Replacements in a minibinder against a bacterial probable redox protein

The target was a bacterial probable redox protein of the C_GCAxxG_C_C family, or possibly one domain of it.

Target sequence: MNHIAKAHAKFLDNYACSQAIFSEYCKDFDIDPEIALSVSAGFAGGMRMGKACGAVTGAIMVLGLRYSGRQPETPEGRQKVYEAVATFTKRFYEINGSIDCKELLAVDISTFEGMEMAKEKNLFRTVCPKFITDAASLLEEI

Starting minibinder sequence: GSMDAYERFLPARIPNVREEIPEARDELEALEAGDGDDEGESEEERRRKARRLAEYLRDLRDFLEYLEDQLARHQRRREAAA

Modelled complex:
């Protein structure tokens, strides 16, 4: 089973969206899976604010690992990362019309009422999985 | 505000989802017809892909209805506040 299918399966198995992407793809690097899960956890739920989708932020963390130069603390060492992120976010936006969780779901899950609506309509199991596979697919192309 | 964002975003989002429906339908029809699939793909894997795609198509239709309902709710709320 490839990374796309495995990330999708992780999300359906109760991983947060950012965790599903990052913990699956971090396997291609020497990163402890528990560290990957911990680092990515706070990005779920659009950084807890309904902002940037966890599928997007999880993928951005992967791009950081993939494209960092030898001295990632320098502007030159980050340049390829910045270019990859710009490409990824533009493509994701073209496919889905937004990168923000609350816009993608048409409800603000950072509120009690929005979270209850998302649960009632089963959005996390019927809508969000597409964002996981879209993000993972873009990672395979970029 | 977030209400304003929903009013602008939902009209743009709805066509995106609506356009995905015929694409998913066409892909499902191709899988069911066995048309041009890769050599080595098992009948079981083809059937699994078709089931996933059929479920996705159903979810897209449900989500489209949800989006249309959300747009109508925001429009009624705006009119009541005017």
């Amino acid at each position: 089973m490839n990374h796309i299918a495995k990330a999708h399966a992780k999300f359906l198995d109760n991983y947060a969206c950012s965790q599903a992407i990052f913990s699956e793809y971090c396997k291609d690097f020497d990163i402890d899976p528990e560290i990957a899960l911990s680092v990515s956890a706070g990005f779920a739920g659009g950084m807890r604010m309904g902002k940037a989708c966890g599928a997007v932020t999880g993928a951005i963390m992967v791009l950081g690992l993939r494209y960092s130069g030898r001295q990632p603390e320098t502007p030159e060492g980050r340049q390829k990362v910045y270019e990859a992120v710009a490409t990824f976010t533009k493509r994701f936006y073209e496919i889905n019309g937004s990168i923000d969780c609350k816009e993608l779901l048409a409800v603000d899950i950072s509120t009690f009422e929005g979270m209850e609506m998302a649960k009632e309509k089963n959005l996390f199991r019927t809508v969000c999985p597409k964002f996981i596979t879209d993000a993972a697919s873009l990672l395979e192309e970029i | 505000g977030s209400m304003d964002a929903y009013e602008r975003f939902l009209p743009a989002r709805i066509p995106n989802v609506r356009e995905e429906i015929p694409e998913a339908r066409d892909e499902l029809e191709a899988l069911e017809a066995g048309d041009g699939d890769d050599e080595g793909e098992s009948e079981e894997e083809r059937r699994r892909k078709a089931r996933r795609l059929a479920e996705y198509l159903r979810d897209l239709r449900d989500f489209l209805e949800y989006l249309e309902d959300q747009l109508a709710r925001h429009q009624r709320r705006r009119e009541a506040a005017a």

All complexes described here were modeled, and every binding outcome is a prediction drawn from them, not a measurement.

1. The starting design was the first template, meaning the best design so far, and it received F9K, N16F and Y66F. In the binder's first helix, Phe9 had rested on the target's Gly97, Ser98 and Glu103, and Asn16 had only grazed Asn96. In the second helix, Tyr66 had packed against target Met117, Lys121 and Leu123 and hydrogen-bonded to the backbone of Leu105 and Ala106. Predicted affinity rose, and the variant became the template. Lys9 formed a salt bridge with target Glu103, while Phe16 covered Ile95, Asn96 and Gly97. Phe66 gave up the hydrogen bonds but kept its packing and added Val107. The binder's Tyr6, Arg13 and Phe63 also gained packing. Charge pairing and broader nonpolar contact probably helped, although no single replacement could be credited.

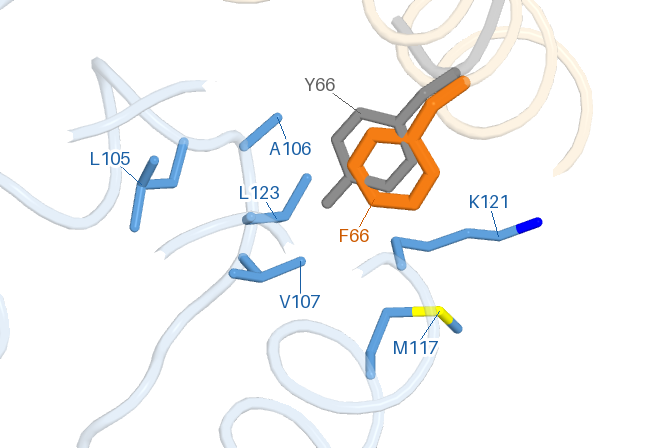
Y66F beside target Leu105, Ala106, Val107, Met117, Lys121 and Leu123, with the old side chain in gray, the new one in orange and the target's residues in blue. In every panel, a dashed line is a polar contact in that particular model; the text follows the consensus of the predictions, so the two can differ.

2. The next variant combined E20W in the first helix with D59N in the second. In the template, Glu20 made only marginal contact with target Lys130, and Asp59 lay against Thr126. By the model, this variant was more likely to bind, so both replacements were carried forward. Trp20 packed on target Asn96 and Lys130, Asn59 stayed on Thr126, and the binder's Arg13 gained a hydrogen bond to the backbone of Glu103. The broad indole ring plausibly covered surface that glutamate had left open, though the loss of negative charge at either position may also have contributed.

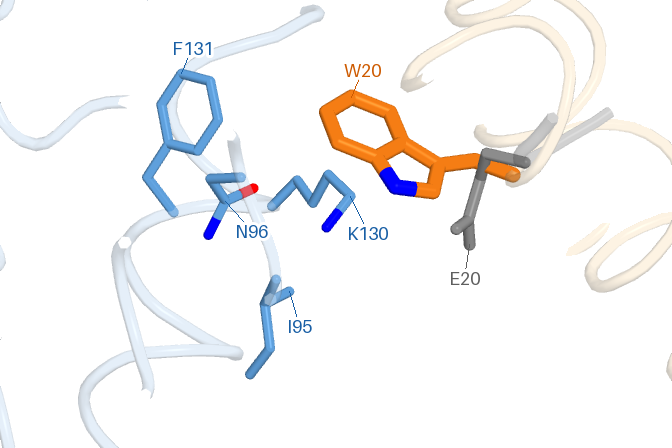
E20W with target Ile95, Asn96, Lys130 and Phe131.

3. K9N was paired with N59D, a return to the starting residue at that position. Lys9 had held the salt bridge to target Glu103, and Asn59 had touched Thr126. Predicted affinity fell, and the template was kept. Asn9 still met Glu103 but had no charge to pair with it, while Asp59 touched Thr126 as before. A like-charge approach between binder Asp4 and target Asp108 disappeared without rescuing the variant. The missing salt bridge was a likely cause, but a preference for a neutral residue at position 59 would also fit.

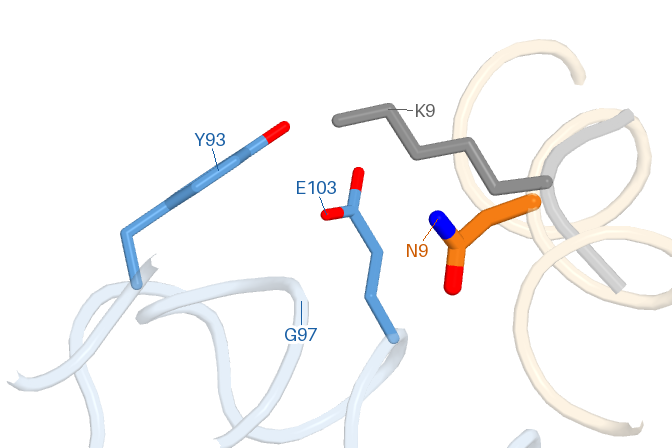
K9N with target Tyr93, Gly97 and Glu103.

4. N59E and F63K were made together in the second helix. Asn59 had sat on target Thr126, and Phe63 on a hydrophobic patch formed by Leu105, Leu123 and Val127. The model rated the variant far less likely to bind, and it was discarded. No reliable pose emerged, so new contacts could not be read. Burying a charged lysine among aliphatic side chains is costly and probably hurt here, though Glu59 may have shared the blame.

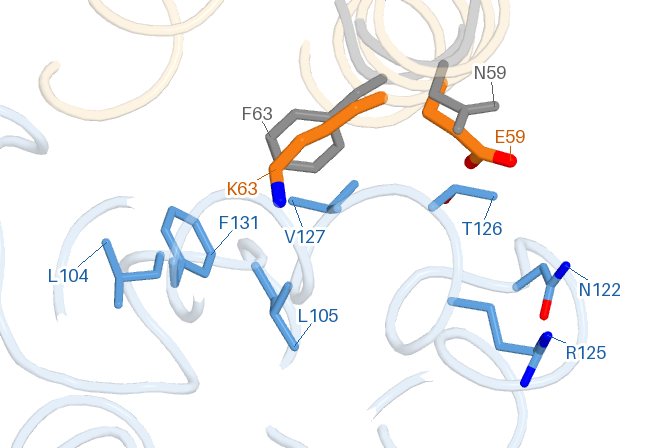
F63K and N59E, with the variant laid onto the template's pose near target Leu105, Thr126, Val127 and Phe131.

5. This variant carried G40S, in the loop between the binder's helices, and L67V, in the second helix. Gly40 had no lasting contact with the target, and Leu67 had just brushed Ala106. Predicted affinity went up, making this the new template. Ser40 stayed clear of the target, but Val67 packed against Ala106, as the binder's Leu10 and Phe66 now did too. Binder Trp20 also reached target Phe131. The shorter valine may have let the helices settle more closely around Ala106, although an indirect effect of the loop serine could not be excluded.

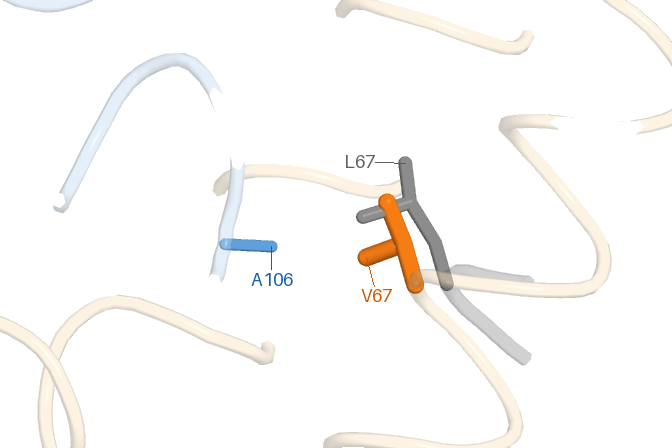
L67V beside target Ala106.

6. E19R in the first helix was combined with D37P and D38S in the loop. None of the old residues had engaged the target consistently. Predicted affinity was essentially unchanged, and the template stood. The new residues made no stable contacts either. Even a charge reversal and a proline were tolerated together, presumably because these positions lay outside the interface.

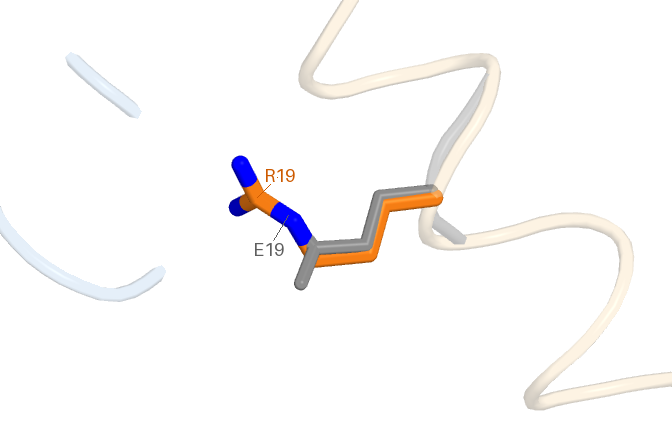
E19R, with no target residue close enough to be drawn.

7. Y6E and Q70E placed a glutamate in each helix. Tyr6 had spread across target Lys102, Ala106, Val107 and Asp108, and Gln70 had hydrogen-bonded to the backbone of Ala106. Predicted affinity dropped sharply, and neither replacement was kept. Glu6 formed a salt bridge with target Lys102 but also sat near the acidic Glu103 and Asp108. Glu70 lost the backbone bond and barely reached Met117, and binder Phe66 came off Ala106. One new ion pair apparently could not make up for repulsion, lost ring packing and a lost hydrogen bond.

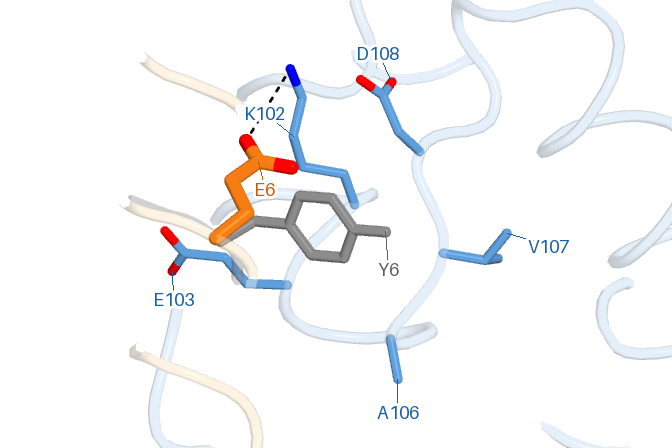
Y6E among target Lys102, Glu103, Ala106, Val107 and Asp108.

8. The replacements here were R13Q and F63M. From the first helix, Arg13 had hydrogen-bonded to the backbone of target Asn96, Glu103 and Leu104 while packing on Leu104. Phe63 had covered the hydrophobic patch. The variant was much less likely to bind, by the model, and was set aside. The complex could not be placed with confidence. Glutamine is shorter than arginine and offers fewer hydrogen-bond donors, and methionine, although nonpolar, lacks a rigid flat ring. Either difference could have been responsible.

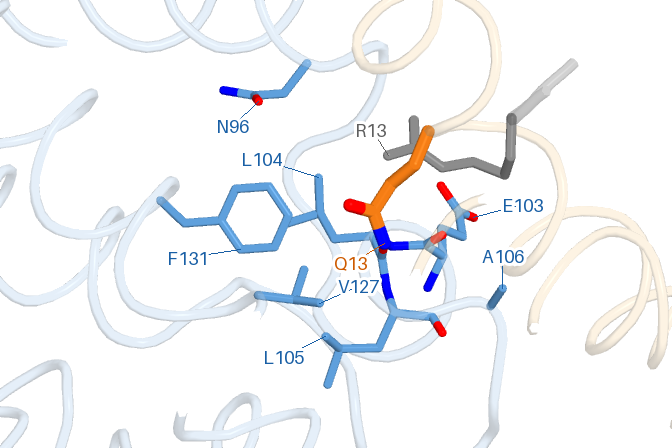
R13Q, with the variant laid onto the template's pose near target Asn96, Glu103 and Leu104.

9. Y6K was tried with L31V in the first helix and D37P in the loop. Of the old residues, only Tyr6 had a steady hold on the target, at Lys102 and from Ala106 to Asp108. Predicted affinity declined, so the template remained. None of the new side chains settled on the target. Binder Phe66 also lost Ala106 and Val107, and Gln70 lost its backbone bond. Since D37P had been tolerated in variant 6, Y6K was the leading suspect, and the tyrosine may have been steadying the second helix's contacts as well as making its own.

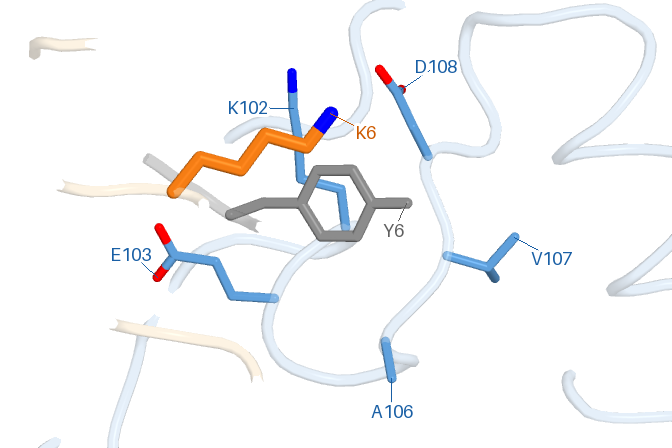
Y6K with target Lys102, Glu103, Ala106, Val107 and Asp108.

10. E39A in the loop accompanied R77K near the end of the second helix. Neither Glu39 nor Arg77 had made persistent contact with the target. The model found this variant about as likely to bind as the template, which was retained. Ala39 and Lys77 likewise stayed free of the target. A salt bridge appeared between binder Asp4 and target Lys102 with no evident benefit, perhaps because exposed ion pairs often contribute little.

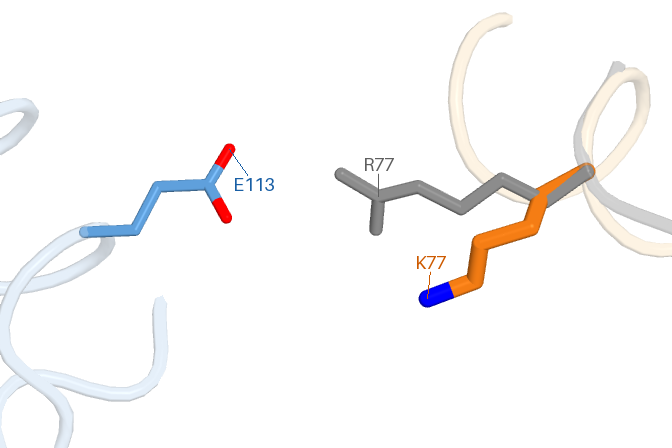
R77K with target Glu113.

11. Y6K appeared again, this time with E29A in the first helix. Tyr6 had packed on target Lys102, Ala106, Val107 and Asp108, whereas Glu29 had no regular partner on the target. There was a large fall in predicted affinity, and the variant was dropped. Lys6 again found no stable contact despite the nearby acidic residues. Binder Phe66 left Val107, and Gln70 lost its bond to Ala106. The repeated pattern pointed to the missing tyrosine, but the contacts did not explain why the fall was steeper than in variant 9.

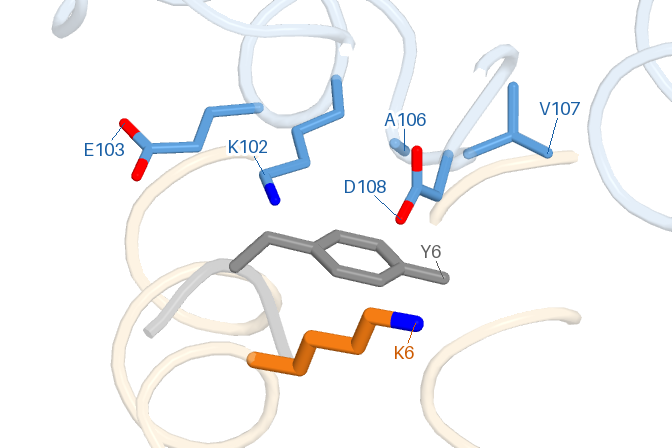
Y6K near target Lys102, Glu103 and Ala106 through Asp108.

12. R13W was combined with R77K. Arg13 had bonded to the target backbone at Asn96, Glu103 and Leu104, while Arg77 lay outside the interface. By the model, binding became far less likely, and the template was unchanged. The variant had no dependable pose. Because R77K had been tolerated in variant 10, R13W was very probably the cause. A bulky indole with a lone NH could hardly reproduce the way a guanidinium group donates hydrogen bonds in several directions.

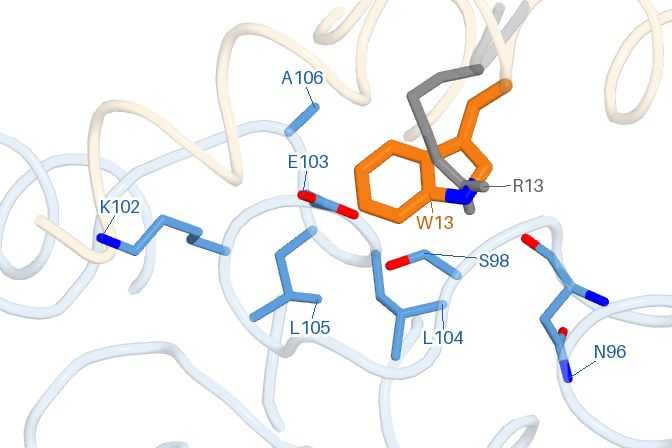
R13W, with the variant laid onto the template's pose beside target Asn96, Glu103, Leu104 and Leu105.

13. This variant brought together S2Q, Y6I and F63K. Ser2, near the binder's N-terminus, had no steady contact. Tyr6 had covered target Lys102 and the Ala106 loop, and Phe63 had covered Leu105, Leu123 and Val127. Predicted affinity fell steeply, and nothing was carried forward. As in variant 4, which also contained Lys63, no trustworthy complex was obtained. Removing both aromatic rings was the likely problem, but the effect of isoleucine could not be separated from that of lysine.

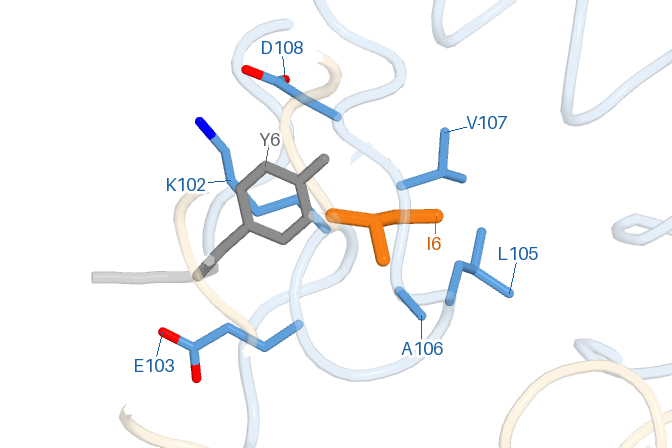
Y6I, with the variant laid onto the template's pose near target Lys102, Ala106, Val107 and Asp108.

14. L10M and R13I in the first helix were joined by F63R. Leu10 had touched target Ala106, Arg13 had supplied its backbone hydrogen bonds, and Phe63 had lain on the hydrophobic patch. The variant was far less likely to bind, according to the model, and was not kept. Its placement was too uncertain to show contacts. An isoleucine side chain cannot donate hydrogen bonds, and Arg63 would bring charge to a nonpolar surface, so either could account for the result. Little could be learned about Met10.

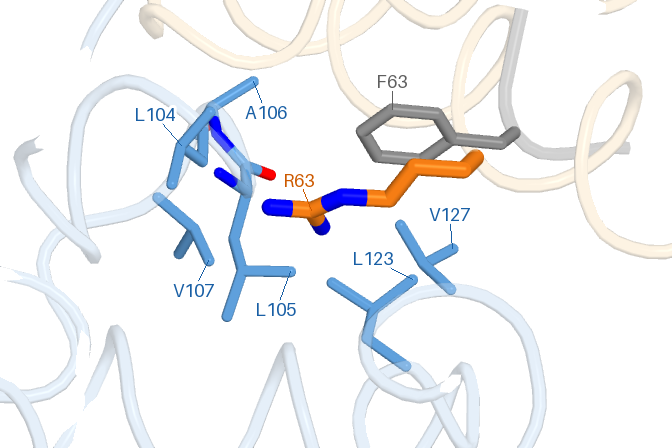
F63R, with the variant laid onto the template's pose by target Leu105, Leu123 and Val127.

15. Y6Q was paired with F63Y. Tyr6 had packed on target Lys102, Ala106, Val107 and Asp108, and Phe63 on Leu105, Leu123 and Val127. Predicted affinity was much lower, leaving the template in place. Gln6 hydrogen-bonded to the backbone of Ala106 and Asp108 but kept its packing only on Val107. Tyr63 bonded to the backbone of Leu104 and lost Leu123. Elsewhere, binder Trp20, Phe66 and Val67 came away from target Phe131, Val107 and Ala106, respectively. The added hydrogen bonds seemed a poor exchange for close packing, perhaps because polar groups must shed water before they can form such bonds.

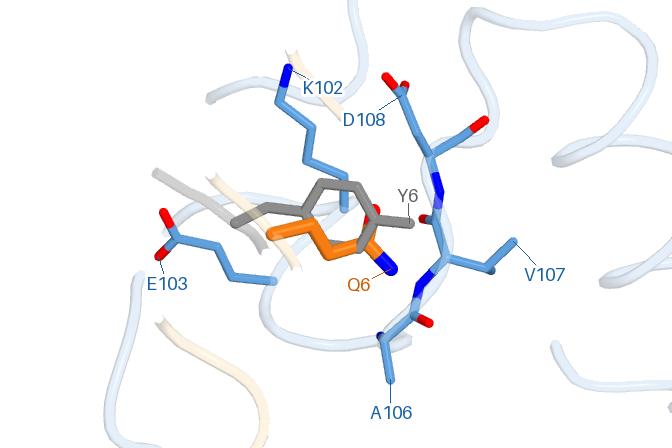
Y6Q with target Lys102, Glu103, Ala106, Val107 and Asp108.

16. S2D was made along with Q70V. Ser2 had been free of lasting contacts, and Gln70 had hydrogen-bonded to the backbone of target Ala106. The model judged binding much less likely, and the variant was rejected. The binder adopted a different pose, in which neither Asp2 nor Val70 held the target. Valine, like the glutamate in variant 7, cannot donate a side-chain hydrogen bond, which suggested that the glutamine amide helped position the binder. The added charge at position 2 might also have played a part.

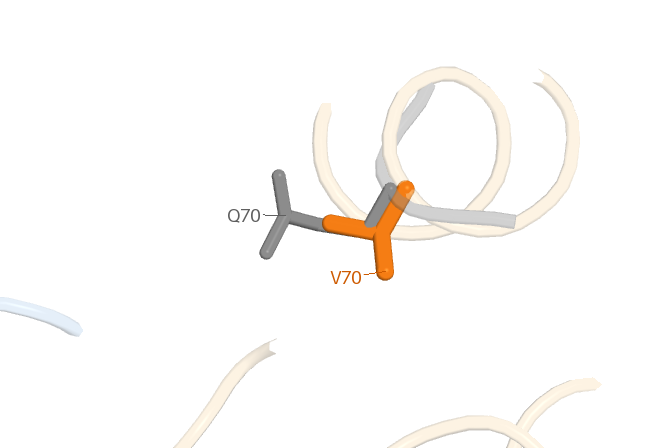
Q70V, with the old binder laid onto the new pose and no target residue close enough to be drawn.

The best design overall was variant 5, which carried F9K, N16F, E20W, G40S, D59N, Y66F and L67V. Its predicted affinity was far above that of the starting design, and its interface was modeled with confidence.

Final minibinder sequence: GSMDAYERKLPARIPFVREWIPEARDELEALEAGDGDDESESEEERRRKARRLAEYLRNLRDFLEFVEDQLARHQRRREAAA

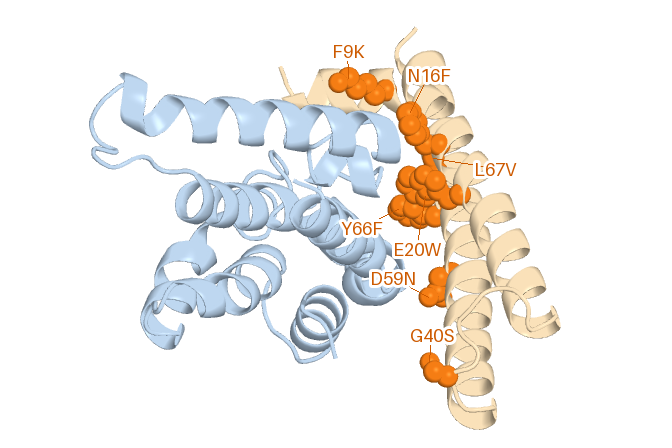
The whole final complex, with the target in pale blue, the binder in pale orange and the side chains that differ from the start as orange spheres.

The predictions favored a binder that surrounded the target's Ala106 loop and covered the nonpolar surface beside it. Three binder positions appeared most demanding, though none was changed alone. Position 6 favored tyrosine across target Lys102 and Ala106 to Asp108. Position 13 favored arginine, bonding to the backbone of Asn96, Glu103 and Leu104. Position 63 favored phenylalanine on Leu105, Leu123 and Val127, and even variants with methionine or tyrosine there fared poorly.

Around these, the favored design placed Leu10, a compact Val67 and the hydrogen-bond donor Gln70 against target Ala106, with Phe66 extending to Val107, Met117, Lys121 and Leu123. The aromatic Phe16 covered target Ile95 to Gly97, and Trp20 packed on Asn96, Lys130 and Phe131 while bonding to the backbone of Ile95. Binder Tyr56 also rested on Lys130, a positive Lys9 paired with Glu103, and a neutral Asn59 met Thr126.

The predictions argued against putting charge on the hydrophobic patch, bringing acidic groups near target Glu103 and Asp108, removing the donors at binder positions 13 and 70, or trading aromatic packing for polar contacts. Binder positions 19, 37 to 39 and 77 tolerated the replacements tried, but those brought no predicted gain.